Designing a minibinder for a ketosteroid isomerase-related protein

The surface this binder covers is a patchwork of loops, strands and helix, where tryptophans and aliphatic side chains lie among acidic residues and exposed backbone. It belongs to a ketosteroid isomerase-related protein from Micromonosporaceae, and the binder is a helical chain of 83 residues. Every structure and binding outcome here is computed, and none comes from measurement.

Target sequence: MTDARGLVERFNAAWRRGDLAAVSACLANDVTYCPNAWDGPADTVRGREAVTAAFADQLGPGEGPLLGPVWAAGDRAVCEWAWAPAGDGTVLRGLDVYRVRDDRIVAKDVFGKITVVDG

Starting binder: VTIEEFKEYYREVSARIVDKPGAKARLFNLFPKLRLLAPEAKGPEGVRIAREGHKELLRMLSDPNTDMNAARDLVESVIDALA

This is the structural model for those sequences.
């Protein structure tokens, strides 16, 4: 039985330190990553290799968002996230929904509040 | 990280971002970092530049027919203005 909260917390720790190999090790071979969708299914990234490459592009220089809290039920987890306030006080935030299987992430689905760009 | 370091990073990754699945989200997700760098780079003027650029990018990406090269160029222009 997979501990979904523990797995996502390990994933977040790897993400915070920029450890791409450890991030990738949390992913199932058949993982899907759906970023904030504009164009529906065409936005979904499929497979560990392609998803790892997408994450590498996001793990660029500078601090990432504050990750957590994480909560889980069964094989699903939710991670809230928020960026530090921008210079005008705007807080960009959202949540990710995960599904897990066999101690691996099989889906990461992102729900950002992308229409909130003004403070 | 400095805006100059972020500019070098963007130069390395921008072309491949726009040609891959999830291109809109990948490009848009660069902006929170720019918003945080903006006050250090150019003070209140930087904050305005980054906010207006972020709004314009959101408007562009909301169009299903978005020219992704134009969106990439917009991000580059914001970085250049902050540098």
């Amino acid at each position: 039985m997979t501990d979904a909260r523990g797995l996502v917390e390990r994933f977040n720790a790897a993400w915070r330190r920029g450890d791409l190999a450890a991030v990738s090790a949390c992913l199932a071979n058949d993982v899907t990553y759906c970023p904030n969708a504009w164009d529906g299914p065409a936005d979904t990234v499929r497979g560990r290799e392609a998803v790892t490459a997408a994450f590498a592009d996001q793990l660029g220089p500078g601090e990432g968002p504050l990750l957590g809290p994480v909560w889980a039920a069964g094989d699903r987890a939710v991670c809230e996230w928020a960026w530090a306030p921008a210079g005008d006080g705007t807080v960009l935030r959202g949540l990710d929904v995960y599904r897990v299987r066999d101690d691996r992430i099989v889906a990461k689905d992102v729900f950002g509040k992308i229409t909130v760009v003004d403070g | 990280v400095t805006i100059e370091e972020f500019k070098e990073y963007y130069r390395e990754v921008s072309a491949r971002i726009v040609d891959k699945p999830g291109a809109k989200a990948r490009l848009f997700n660069l902006f929170p970092k720019l918003r945080l760098l903006a006050p250090e780079a150019k003070g209140p003027e930087g904050v305005r530049i980054a906010r207006e650029g972020h709004k314009e990018l959101l408007r562009m990406l909301s169009d299903p027919n978005t020219d992704m090269n134009a969106a990439r160029d917009l991000v580059e222009s914001v970085i250049d203005a902050l540098a």

Each variant mutates the incumbent, the leading design at that point, and is compared with it. The starting binder is the first incumbent.

What happens with K24R/K33M? In the binder's second helix, Lys24 lies against target Trp38 and pairs with Asp39, while Lys33 rests on target Trp83 and hydrogen-bonds to the backbone of Gly60 and Pro61. The modelled interaction gets much weaker, with no reliable placement of the binder. Arginine keeps its charge, but methionine cannot donate those hydrogen bonds, which may be the larger loss.

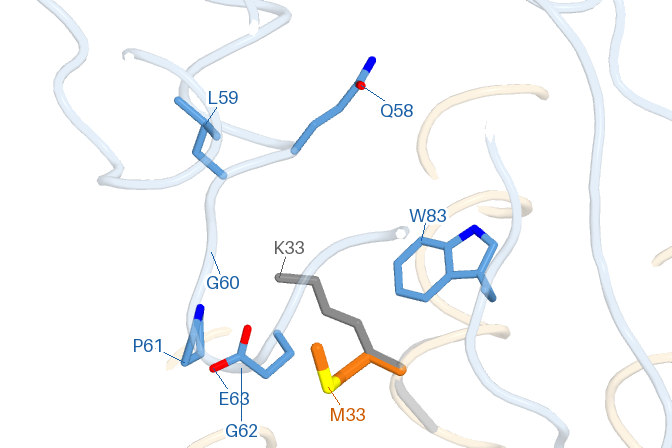
K33M is overlaid on the incumbent's pose near target Gly60, Pro61 and Trp83, with the old side chain gray, the new one orange and target residues blue. Only one of the repeated predictions is pictured each time, with dashes for its possible hydrogen bonds; the text follows the consensus of the predictions, so the two can differ.

How does A25R/L61I fare? Binder Ala25 sits against target Pro35, and Leu61, in the third helix, meets target Trp38 and hydrogen-bonds to it through its own backbone. The calculation strongly disfavors the pair and leaves the docking uncertain. Arginine may be too bulky for the alanine's place, or isoleucine may fit the tryptophan poorly.

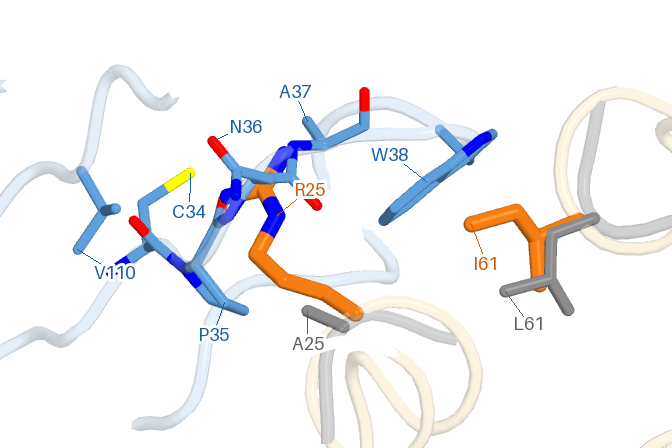
A25R/L61I is overlaid on the incumbent's pose beside target Pro35 and Trp38.

What does N29G/H54E do? Binder Asn29 only grazes target Asn36 and Gln58, whereas His54, in the third helix, leans on target Leu92 and Val117. This variant underperforms badly in silico and finds no convincing position. Glycine can loosen a helix, and glutamate brings a charge toward nonpolar side chains, so either could be responsible.

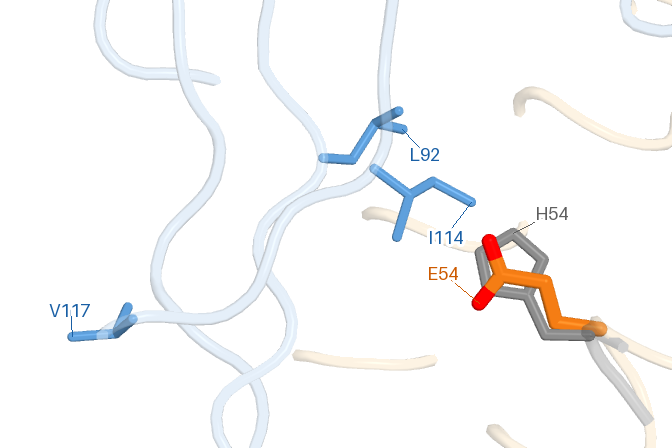
H54E is shown with target Leu92, Ile114 and Val117.

And V47L/H54F? Binder Val47 touches the target loop at Gly87 and Asp88, and His54 again gives up its place by Leu92 and Val117. The pair is predicted to be highly deleterious, and no dependable complex emerges. Both replacements are larger, so crowding is possible.

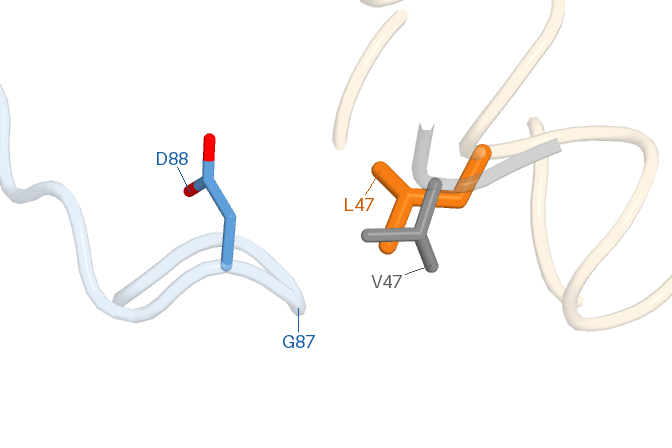
V47L is shown beside target Gly87 and Asp88.

What comes of K33E/H54M? These replace the binder lysine that bonds to the target's Gly60 and Pro61 backbone and the histidine next to target Leu92. The modelled interaction is far weaker, with the binding geometry unresolved. Glutamate cannot donate hydrogen bonds to backbone carbonyls and may be repelled by nearby target Glu63, though methionine could share the blame.

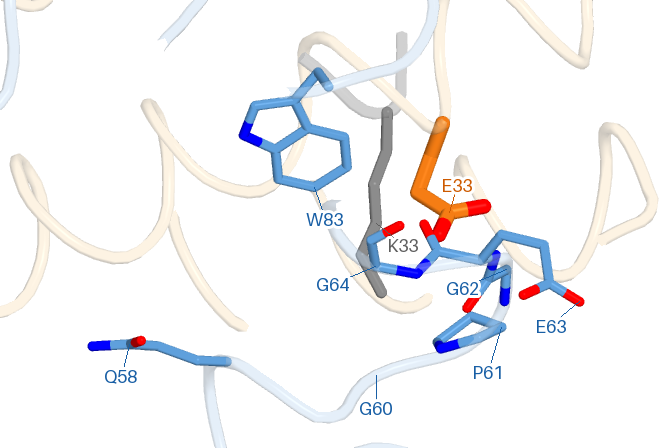
K33E is overlaid on the incumbent's pose near target Gly60, Pro61, Glu63 and Trp83.

How does F28R/H54M compare? Binder Phe28, in the second helix, contacts target Trp38 and Ile114, and His54 contacts Leu92 and Val117. The mutations are predicted to destabilize the complex severely, leaving no trustworthy arrangement. A charge probably suits this greasy patch less well than an aromatic ring, but H54M is never tested alone.

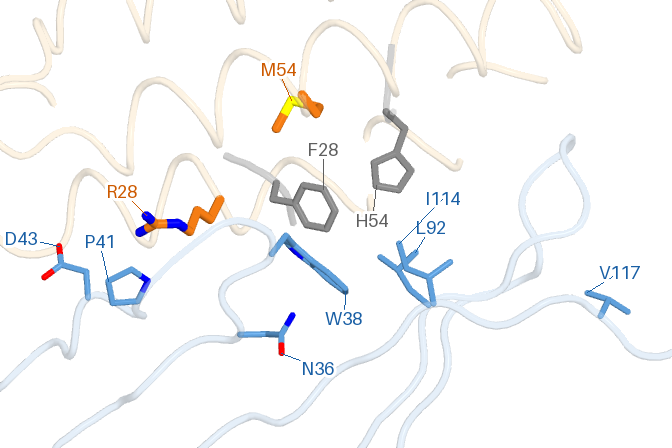
F28R/H54M is shown with target Trp38, Leu92, Ile114 and Val117.

What is the effect of F6I/K55I? Phe6, in the binder's first helix, just brushes target Pro61. Lys55, in the third, lies along target Val117 and forms a salt bridge with Asp118. The variant is heavily disfavored by the calculation, which cannot settle on a placement. Isoleucine gives up the salt bridge, and losing the phenylalanine might disturb the binder's own fold.

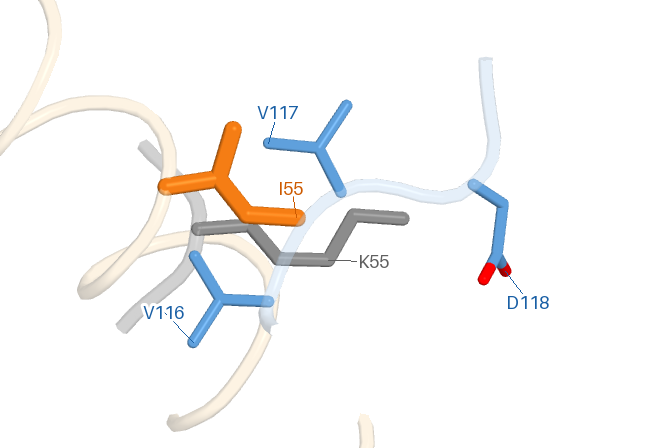
K55I is shown with target Val116, Val117 and Asp118.

What about K33M/K55R? Binder Lys33 bonds to target backbone at Gly60 and Pro61, and Lys55 pairs with target Asp118. This combination greatly underperforms in silico, without a credible docking. Arginine could in principle keep the salt bridge, so suspicion again falls on the loss of Lys33.

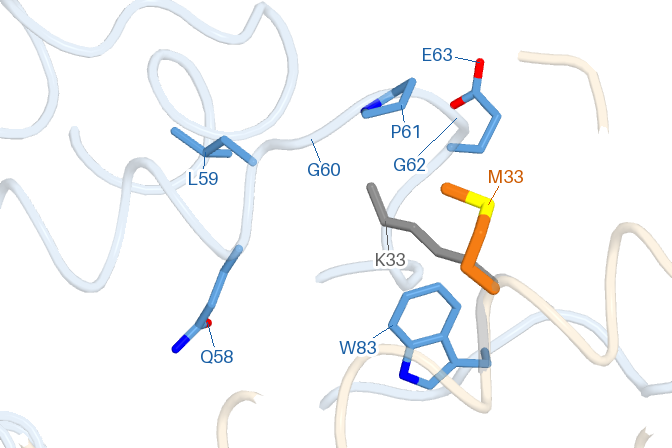
K33M is overlaid on the incumbent's pose beside target residues Gln58 through Glu63 and Trp83.

Where does K24D/P32I lead? Binder Lys24 meets target Trp38 and Asp39, and Pro32, within the second helix, nestles against target Trp83 and Leu92. The modelled interaction weakens sharply, and the binder's position becomes uncertain. Aspartate would face a like charge at Asp39, and branched isoleucine may fit awkwardly where proline sits.

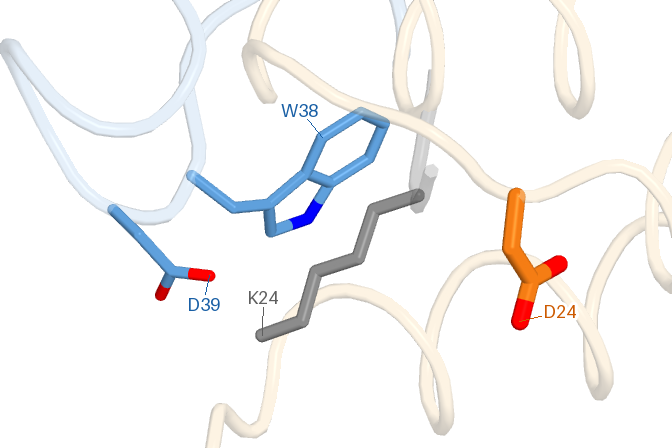
K24D is overlaid on the incumbent's pose next to target Trp38 and Asp39.

What follows from P32K/R51Y? Binder Pro32 touches target Trp83 and Leu92, while Arg51, in the third helix, makes a salt bridge with target Asp88. The change is predicted to be very deleterious and yields no firm binding mode. Lysine puts a long, charged chain at a nonpolar spot, and tyrosine cannot pair ionically, but their effects cannot be separated.

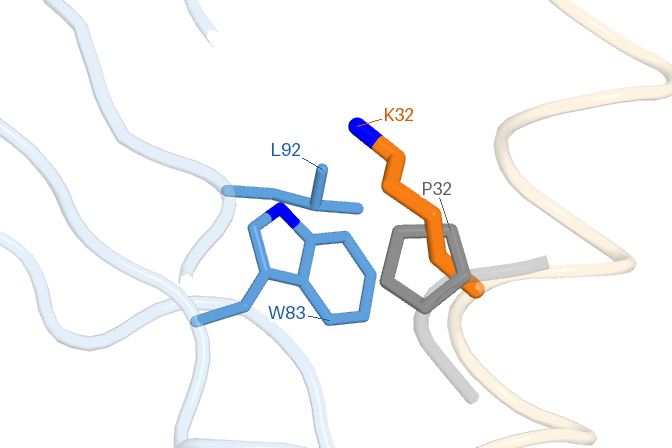
P32K is shown with target Trp83 and Leu92.

How does K24L/L61V turn out? Both original binder residues contact target Trp38, and Lys24 also pairs with Asp39. The calculation disfavors this variant by a wide margin and cannot place it with assurance. Leucine forfeits the charge pair, and the shorter valine may not reach the tryptophan.

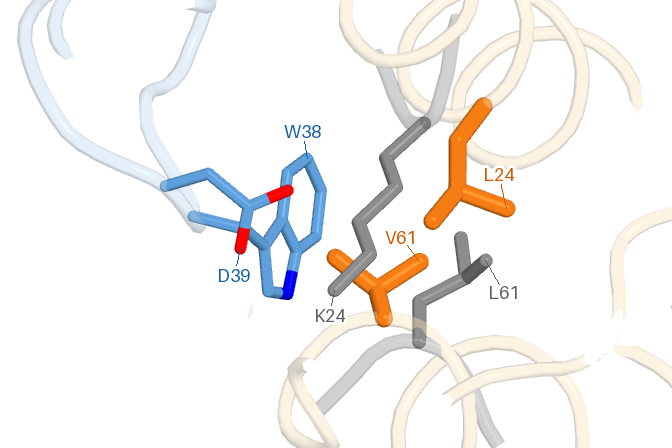
K24L/L61V is overlaid on the incumbent's pose beside target Trp38 and Asp39.

What happens with P32N/H54N? Binder Pro32 and His54 both touch target Leu92, with the proline also on Trp83 and the histidine on Val117. The modelled interaction gets much stronger, and this variant becomes the incumbent. Asn32 keeps the proline's partners, while Asn54 hydrogen-bonds to target Thr90.

Elsewhere, binder Val13, Pro21 and Phe28 gain contact with target Asp57, Asp43 and Leu92, respectively. Binder Arg51 loses its salt bridge, Arg35 its bond to target Val117, and Val1 its touch on target Gly62. Removing proline may relax the helix, and a compact, neutral amide may suit position 54 better than glutamate, phenylalanine or methionine. Neither mutation can be credited alone.

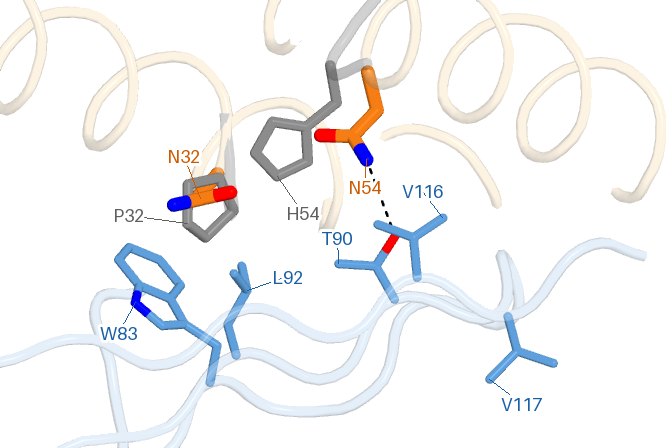
P32N/H54N is shown with target Trp83, Thr90, Leu92 and Val117.

What does K24F/R51H do to this incumbent? Binder Lys24 still engages target Trp38 and Asp39, and Arg51 now simply rests against target Asp88. The pair is predicted to destabilize the complex greatly, and no clear docking remains. Both mutations remove positive charge beside aspartates, which plausibly matters.

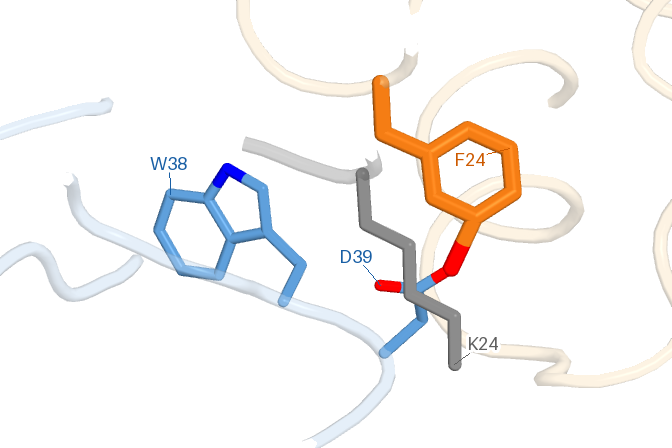
K24F is shown next to target Trp38 and Asp39.

And F28L/K33I? Binder Phe28 now spans target Trp38, Leu92 and Ile114, while Lys33 lies on Trp83 and bonds to the target backbone at Gln58, Gly60, Pro61 and Gly62. The variant underperforms by a long way in silico, its placement in doubt. Leucine offers less surface than the ring, and isoleucine cannot make the lysine's hydrogen bonds.

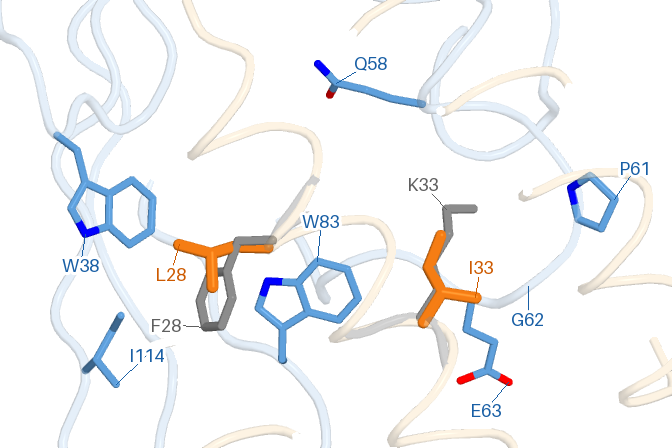
F28L/K33I is overlaid on the incumbent's pose with target Trp38, Pro61, Trp83 and Ile114.

How does V13R/L58V fare? Val13, in the binder's first helix, touches target Asp57, and Leu58, in the third, touches target Ile114. The calculation strongly disfavors the result. Arg13 finds no lasting partner, and Val58 meets target Trp38 and Val116 instead. Binder Arg26 takes over the Asp57 salt bridge from Arg16 and meets target Ala54, and Val1 regains target Gly62, while binder Pro21 and Ala25 lose target Asp43 and Asn36. The binder may be shifting its seat, though these exchanges do not fully explain so large a drop.

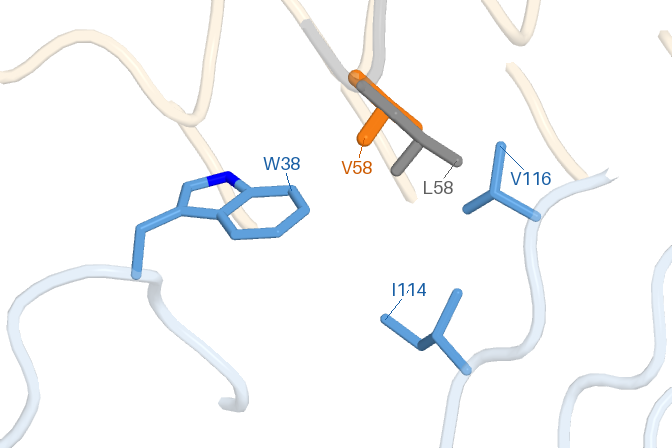
L58V is shown with target Trp38, Ile114 and Val116.

What comes of E40K/K55L? In the incumbent, neither Glu40, in the second helix, nor Lys55 holds a persistent contact with the target. The pair is predicted to be beneficial, and the variant becomes the incumbent. Leu55 settles against target Val116 and Lys40 just reaches target Glu63, while binder Arg35 and Arg51 lose their packing against target Ala86 and Asp88.

Added nonpolar contact and a friendlier charge could each help. Unlike K55I earlier, K55L comes with a different partner mutation and removes no salt bridge, which may explain the contrast.

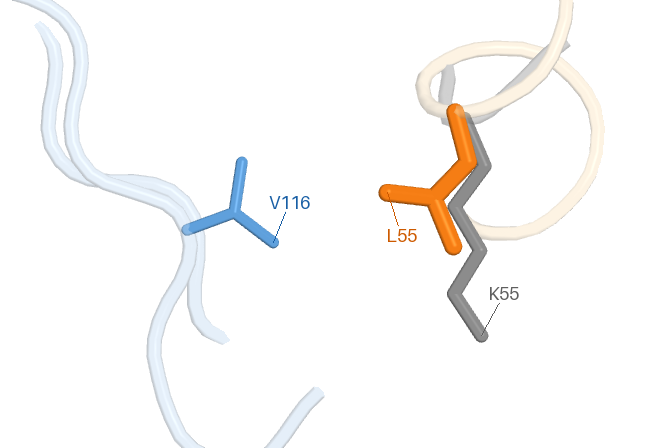
K55L is shown beside target Val116.

The best design overall carries P32N/E40K/H54N/K55L. It far outperforms the start in silico, and its interface is predicted with confidence.

Final binder: VTIEEFKEYYREVSARIVDKPGAKARLFNLFNKLRLLAPKAKGPEGVRIAREGNLELLRMLSDPNTDMNAARDLVESVIDALA

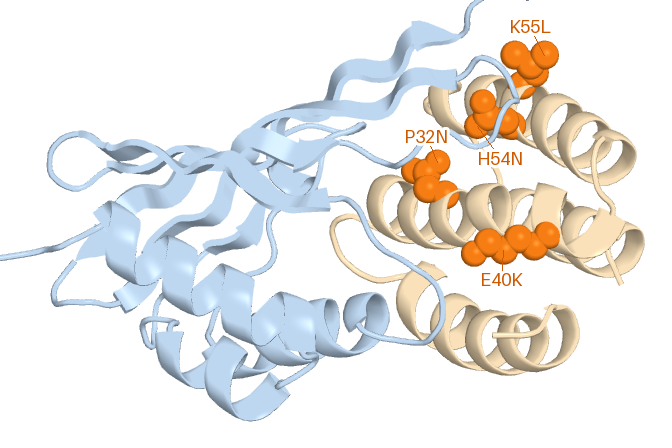
The final complex shows the target in pale blue, the binder in pale orange and the side chains that differ from the start as orange spheres.

So what does this target want from a binder? The predictions favor a nonpolar center, with binder Phe28 across target Trp38, Leu92 and Ile114, supported by Leu58, Leu61 and a small Ala25. Around it they favor positive side chains: binder Lys33 for the backbone from target Gln58 to Gly62, Lys24 for Asp39, Arg16 for Asp57, and Arg35 and Arg51 near Asp88. They also favor asparagines at binder positions 32 and 54, by target Trp83 and Thr90, and Leu55 against target Val116 together with Lys40 near Glu63.

The calculations argue against replacing binder Lys24 or Lys33, shrinking or charging the nonpolar center, and putting large hydrophobic or acidic side chains at position 54. Because every variant changes a pair of residues, each single-position preference remains an inference.